Side-chain substitutions in a nanobody against a phage connector protein

The target is the phage gp6-like head-tail connector protein of Endozoicomonas montiporae: MQFLTLDQIKQQLRIELDNTDEDSYLELIGSAAESAVESYLNRSLYADEVPDDDSTGLVIKNHIQMAMLLIVTDFHENRCDTAEQTERTVPPLAERLLSAHRIINL

The starting binder is a nanobody: QVQLVESGGGLVQAGGSLRLSCAASGRTSDILVMGWFRQAPGKERDIVAAIDLKYDKTYYADSVKGRFTISRDNAKNTVYLQMNSLKPEDTAVYYCNAISADRLSFRLTDSWGQGTQVTVSS

Predicted starting complex, target first:
Amino acid sequence: MQFLTLDQIKQQLRIELDNTDEDSYLELIGSAAESAVESYLNRSLYADEVPDDDSTGLVIKNHIQMAMLLIVTDFHENRCDTAEQTERTVPPLAERLLSAHRIINL
Amino acid sequence: QVQLVESGGGLVQAGGSLRLSCAASGRTSDILVMGWFRQAPGKERDIVAAIDLKYDKTYYADSVKGRFTISRDNAKNTVYLQMNSLKPEDTAVYYCNAISADRLSFRLTDSWGQGTQVTVSS
């Protein structure tokens, strides 16, 4: 994960911070949520400042992190452990938190 | 859609090595992360290793750290699991997993392969 921490995710999911049983799974779904948000925005996210060579970059904001945590919560609550494919619609609040920052290529 | 095909499973003696491969096809540019899971009979499917395809960051279950290595080949859309110092407890069906996103519809898809059997004998 580049922006979320395991502690943030555990607090969101109400998992005790010293419980490490799911750390690798939380890293997987956290990384998926971060990358999904960057893909939806069509922009790279940065912690501090946007590099000069990235004209569409965005410094991450608290509501963008909240959208990531909502996506993680949805993955964790709706975990599929069968051989079947599962498609999920992202929580509507997560999309609402992000939509104003989105760059749409035509 | 993303299709995943595992290969490289088999029977091996304890202390041996195997290399699993997962070939991805279809809309592979939508893939965000890939991972390996395993399921022993009567148990839940557990994560083994994962890789973030944007940053090449890797994650491992504690039970396999130092023994297993996940890697990828972008030219072939293939992810590997190098399994060293195998133990009988590693016996399971190993599944490749991909999480992908359709940027336009903001939908996430959790795709699975059919699995490959790994059997570690004493």
């Amino acid at each position: 994960m580049q922006f979320l921490t395991l502690d943030q995710i555990k607090q969101q999911l109400r998992i005790e911070l010293d419980n490490t049983d799911e750390d690798s799974y939380l890293e997987l779904i956290g990384s998926a949520a971060e990358s999904a948000v960057e893909s939806y925005l069509n922009r790279s996210l940065y912690a501090d400042e946007v590099p000069d060579d990235d004209s569409t970059g965005l410094v991450i904001k608290n509501h963008i992190q909240m959208a990531m945590l909502l996506i993680v919560t949805d993955f964790h609550e709706n975990r599929c452990d069968t051989a079947e494919q599962t498609e999920r619609t992202v929580p509507p609040l997560a999309e609402r938190l992000l939509s104003a920052h989105r760059i749409i290529n035509l | 859609q993303v299709q995943l095909v595992e290969s490289g499973g088999g029977l091996v003696q304890a202390g041996g090595s195997l290399r699993l491969s997962c070939a991805a096809s279809g809309r592979t540019s939508d893939i965000l992360v890939m991972g390996w899971f395993r399921q022993a009979p009567g148990k839940e499917r557990d994560i083994v290793a994962a890789i973030d395809l944007k940053y090449d960051k890797t994650y491992y279950a504690d039970s396999v750290k130092g023994r297993f290595t996940i890697s990828r080949d972008n030219a072939k859309n293939t992810v590997y699991l190098q399994m060293n110092s195998l133990k009988p407890e590693d016996t399971a069906v190993y599944y490749c997993n991909a999480i992908s996103a359709d940027r336009l519809s903001f939908r996430l898809t959790d795709s699975w392969g059919q699995g490959t059997q790994v059997t570690v004998s004493s």

The site combines a helical surface, including target Leu28, Ala32, Ala36 and Phe75, with a strand running from target Gln85 to Thr89. Numbering is sequential along each chain and follows no antibody scheme. Every structure and outcome here is computed rather than measured.

Does I99F leave the target bound more firmly than the starting design does? No, less firmly, by prediction. Binder Ile99 in CDR3 rests against target Leu28, Ala32 and Phe75. With phenylalanine, no reliable complex emerges, perhaps because the ring is too bulky.

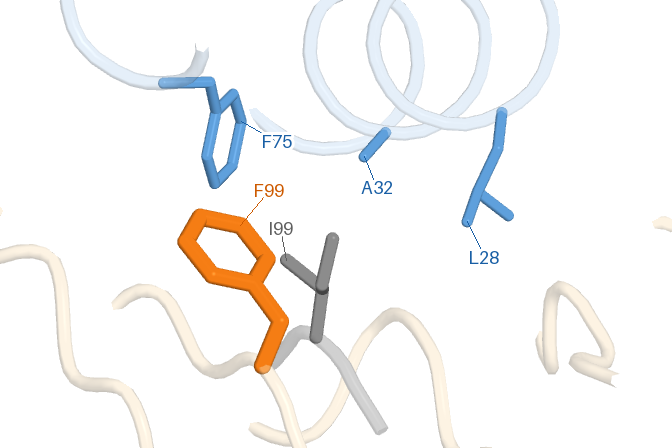
I99F, with the old side chain gray, the new one orange, and target Leu28, Ala32 and Phe75 blue. Each close-up shows one of several predicted models, with close polar atoms joined by dashes; the description keeps to bonds found in a majority of the models.

Is complex formation favoured or disfavoured by L32I? Strongly disfavoured, in the prediction. Binder Leu32 in CDR1 lies against target Ser35 and Ala36, while the isoleucine candidate cannot be placed confidently. Branching nearer the backbone may fit this helix poorly.

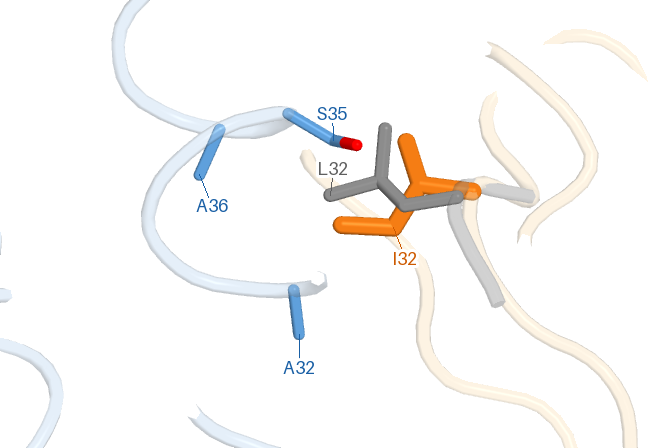
L32I beside target Ala32, Ser35 and Ala36.

True or false: D52I with D110N would outperform the best design so far. True, it is predicted to bind better, and both substitutions carry forward. In CDR2, binder Asp52 touches only target Ser31, whereas isoleucine also reaches Leu28 and Ala32. Binder position 110 keeps its backbone hydrogen bond to target Thr86. This candidate alone cannot assign the credit.

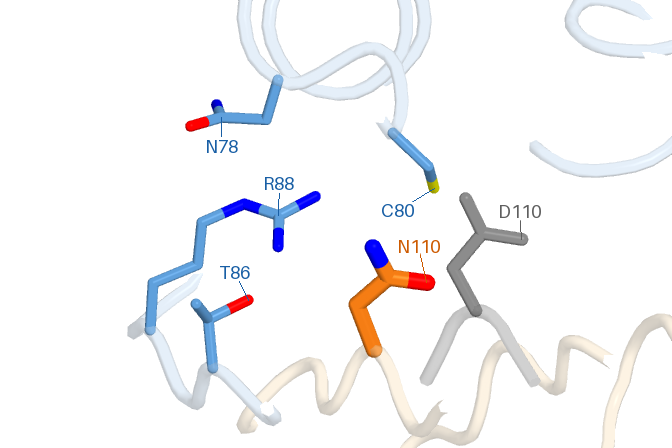
D110N beside target Asn78, Cys80, Thr86 and Arg88.

May I ask whether K54L with R103Y is bad news for binding? Yes, predicted binding worsens. Binder Lys54 gives up its salt bridge to target Glu38. Binder Tyr103 trades arginine's hydrogen bond to target Asn42 for packing and bonds to the backbone of target Ile103. The lost charge pair may outweigh these additions.

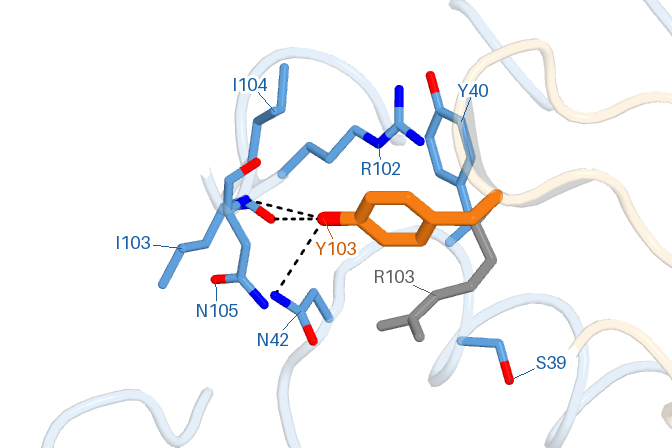
R103Y beside target Asn42, Arg102 and Ile103.

Is L108E deleterious to binding? No, it is predicted to be about neutral, and leucine stays. Binder Glu108 retains contact with target Phe75 and the backbone bond to Arg88, but loses target Val90 and approaches the like-charged Asp74. New packing elsewhere in CDR3 may compensate.

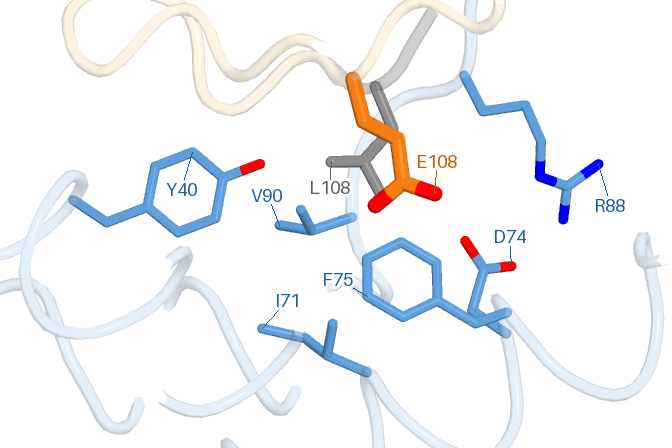
L108E beside target Asp74, Phe75, Arg88 and Val90.

Is I52D something I'd regret ordering? No, it improves predicted binding and is kept. Binder position 52 again touches only target Ser31, while binder Leu32 and Val33 recover helix contacts lost in the double substitution. Only D110N now separates this design from the start, so it earns the credit for the earlier gain, although its unchanged backbone bond does not explain why.

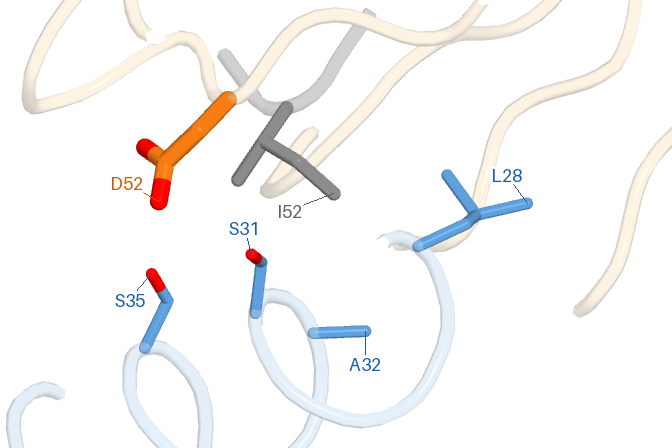
I52D beside target Leu28, Ser31, Ala32 and Ser35.

I'm curious whether K54T with R107E holds the target more firmly than the best design so far. No, far less firmly, as modelled. Two salt bridges disappear: binder Lys54 to target Glu38, and binder Arg107 to target Glu87. The new glutamate also sits near target Glu87, probably adding repulsion.

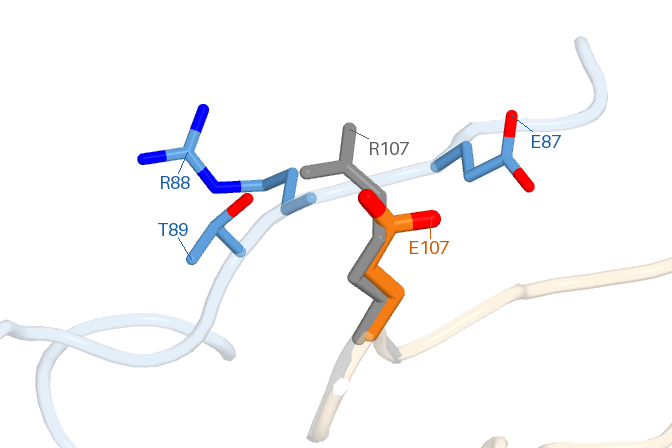
R107E beside target Glu87, Arg88 and Thr89.

Do R103D and T109N together favour or disfavour the complex? They are predicted to disfavour it greatly. Binder Asp103 keeps arginine's contacts with target Ser39 and Arg102, and binder position 109 still only grazes the strand. The backbone bond between binder Trp112 and target Glu84 is lost, but the local contacts leave the drop unexplained.

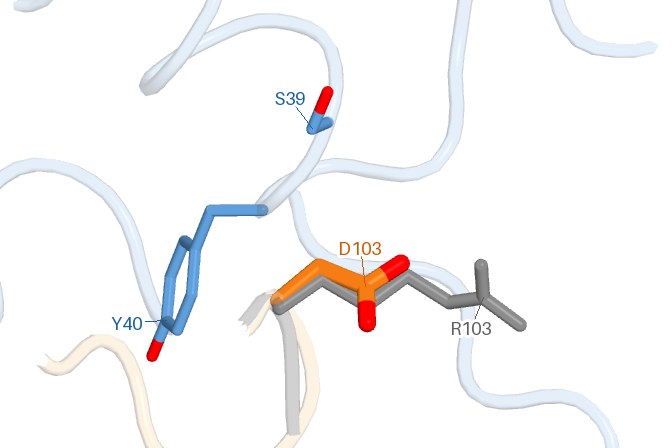
R103D beside target Ser39 and Tyr40.

True or false: V33T with R103P would beat the best design so far. True, predicted binding improves, and both are retained. Binder Thr33 keeps valine's contacts with target Leu28 and Ala32 but not Ser31. Binder Pro103 leaves target Ser39 while preserving its backbone bond to Arg102. No new contact explains the gain; proline may stiffen the loop, but neither substitution is tested alone.

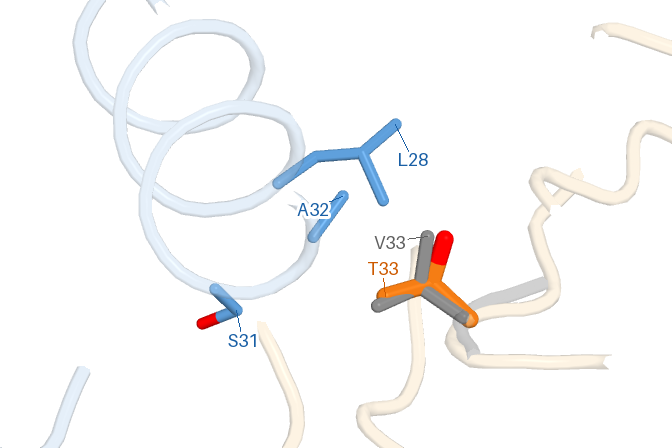
V33T beside target Leu28, Ser31 and Ala32.

Would T33M with T109H be bad news for binding? Yes, very bad news, by prediction. Binder Met33 touches target Leu28 and Ala32 as threonine does, and binder His109 gains a hydrogen bond to the backbone of target Thr86. However, binder Val2 and Trp112 lose their bonds to target Gln85 and Glu84, suggesting that added bulk shifts the nanobody.

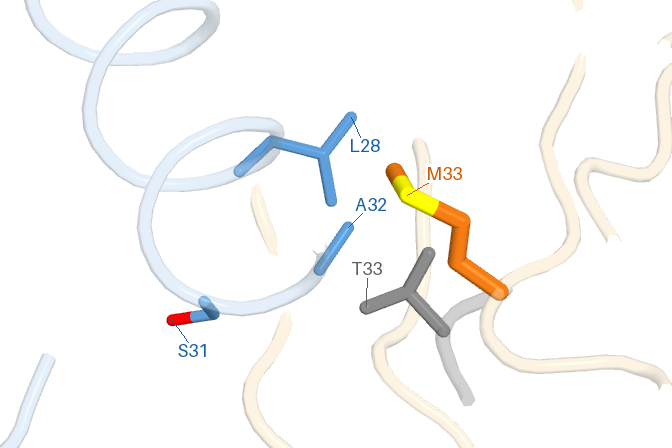
T33M beside target Leu28, Ser31 and Ala32.

Is P103N with L108M deleterious? No, computed binding is about the same, and neither is adopted. Binder Asn103 adds a hydrogen bond to the backbone of target Ser39, while binder Met108 keeps leucine's contacts and also reaches target Ala36 and Ile71. More contacts need not mean a better design.

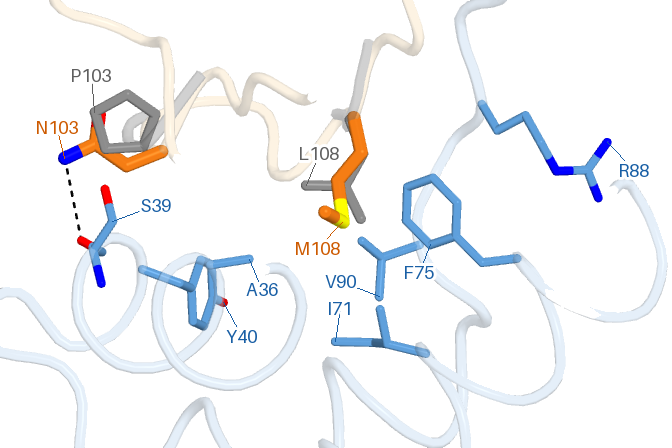
L108M and P103N with target Ala36, Ser39, Ile71 and Phe75.

Would I regret ordering L104G? Probably, as predicted binding gets worse. Binder Leu104 bonds through its backbone to target Arg102, which glycine hardly reaches, and binder Ser111 and Trp112 lose hydrogen bonds too. Glycine's flexibility may unsettle CDR3.

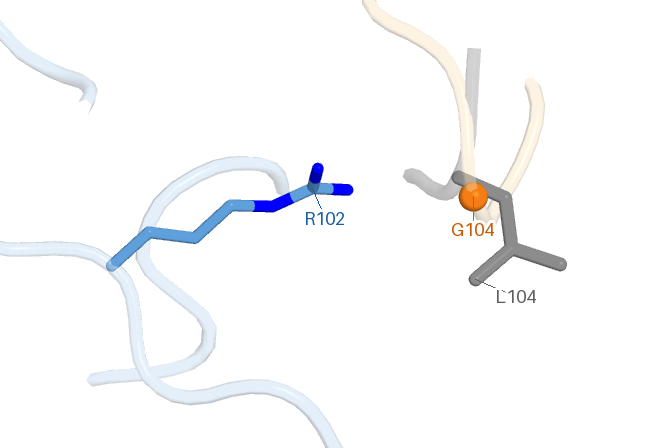
L104G beside target Arg102.

Does L32Y with T33F leave the target more firmly bound? No, the expected hold is much weaker. Binder Leu32 and Thr33 together cover target Leu28, Ala32, Ser35 and Ala36, but the aromatic pair yields no trustworthy arrangement. There is probably too little room against the helix for both rings.

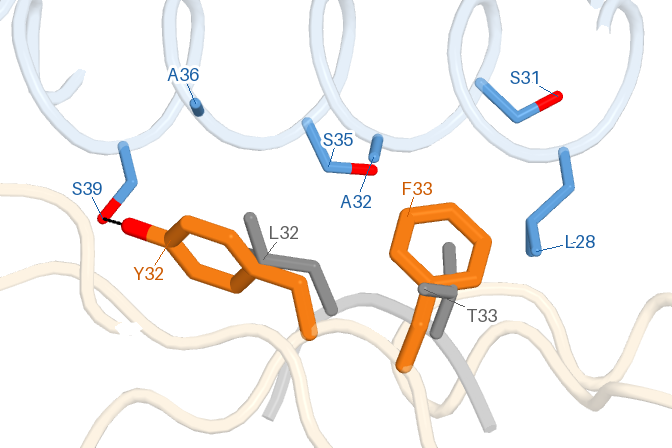
T33F and L32Y with target Leu28, Ala32, Ser35 and Ala36.

Is complex formation favoured or disfavoured by L32N with N110H? Heavily disfavoured, as computed. Binder Asn32 loses leucine's contact with target Ala36 and bonds to the backbone of target Ala32. Binder His110 abandons target Thr86 for Tyr25 and Phe75, and binder Leu108 loses its backbone bond to target Arg88. Disrupted strand pairing is a plausible cause.

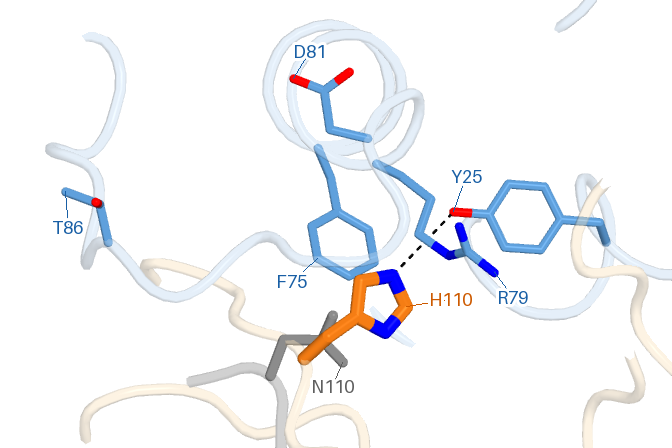
N110H beside target Tyr25, Phe75 and Thr86.

True or false: D52L with Y59R would outperform the best design so far. False, it is predicted to fall far short. Binder Leu52 only brushes target Ser31, where aspartate sits closely. Binder Arg59 forms a salt bridge with target Glu27 but forfeits tyrosine's hydrogen bonds to target Met1 and Ser31, apparently a poor exchange.

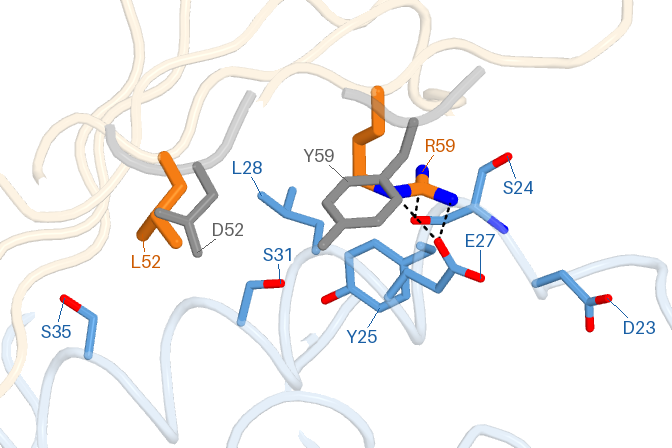
Y59R and D52L with target Glu27, Leu28, Ser31 and Ser35.

May I ask whether T33M with N110S is bad news? Yes, modelled binding is far worse. Binder Met33 adds contact with target Ser31, and binder Ser110 keeps the backbone bond to target Thr86, so the contacts offer no explanation. Both candidates containing Met33 fare badly, which casts suspicion on methionine without isolating it.

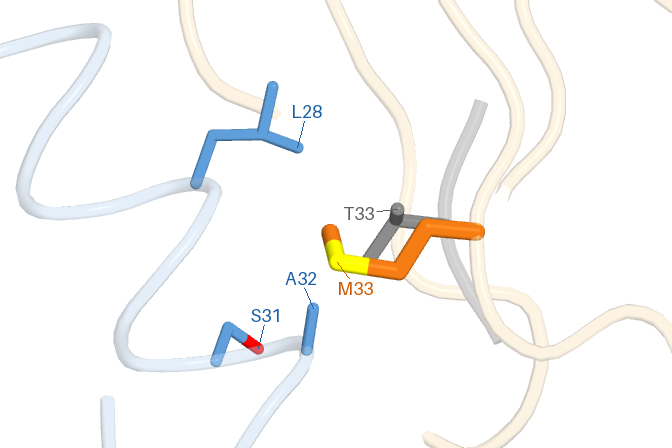
T33M with target Leu28, Ser31 and Ala32.

Is A101I deleterious to binding? No, it is roughly neutral in the prediction, and alanine stays. Binder Ala101 scarcely meets target Ala36, whereas isoleucine rests against both Ala36 and Ser39. There seems to be room here, but little reward for filling it.

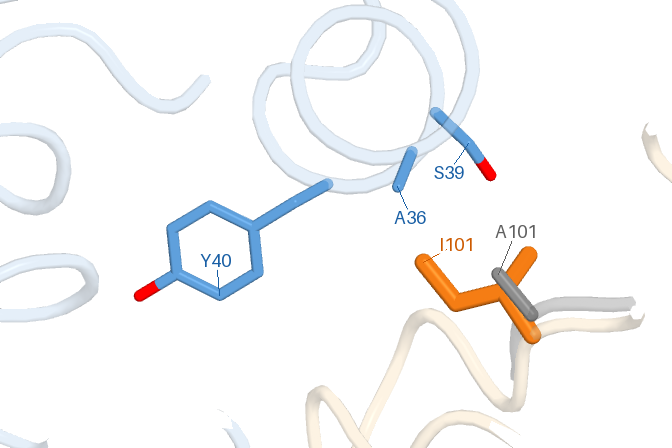
A101I beside target Ala36, Ser39 and Tyr40.

The best design overall carries V33T, R103P and D110N, has a confidently modelled interface, and is predicted to bind far better than the start: QVQLVESGGGLVQAGGSLRLSCAASGRTSDILTMGWFRQAPGKERDIVAAIDLKYDKTYYADSVKGRFTISRDNAKNTVYLQMNSLKPEDTAVYYCNAISADPLSFRLTNSWGQGTQVTVSS

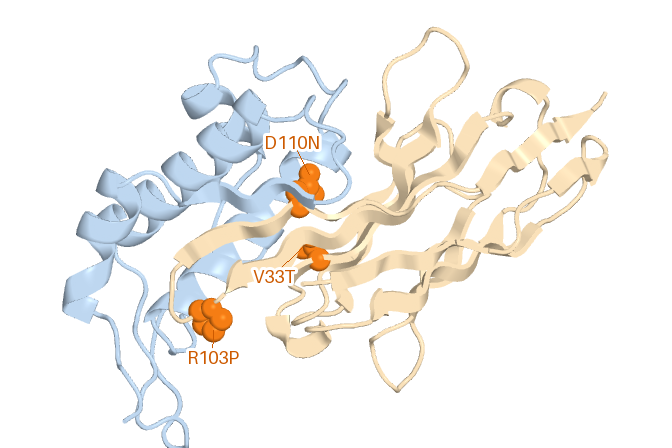
The final complex, with the target pale blue, the binder pale orange, and the V33T, R103P and D110N side chains as orange spheres.

Against the target's helices, the predictions favour closely fitting side chains: binder Leu32, a compact Thr33 and an aliphatic Ile99. Binder Phe37, Ile47 and Phe106 supply further hydrophobic contact, though they are never varied. Among polar residues, binder Asp52 is preferred to isoleucine. Paired substitutions also suggest keeping binder Tyr59 for its hydrogen bonds, and positive binder Lys54 and Arg107 opposite target Glu38 and Glu87.

Along the target's strand, the predictions favour intact backbone pairing through binder positions 108, 110 and 112, with asparagine at 110. Proline is accommodated at binder position 103, and positions 101 and 108 tolerate the changes tried. The results argue against bulky replacements at binder positions 32, 33 and 99, isoleucine at 32, glycine at 104 and a negative charge facing target Glu87.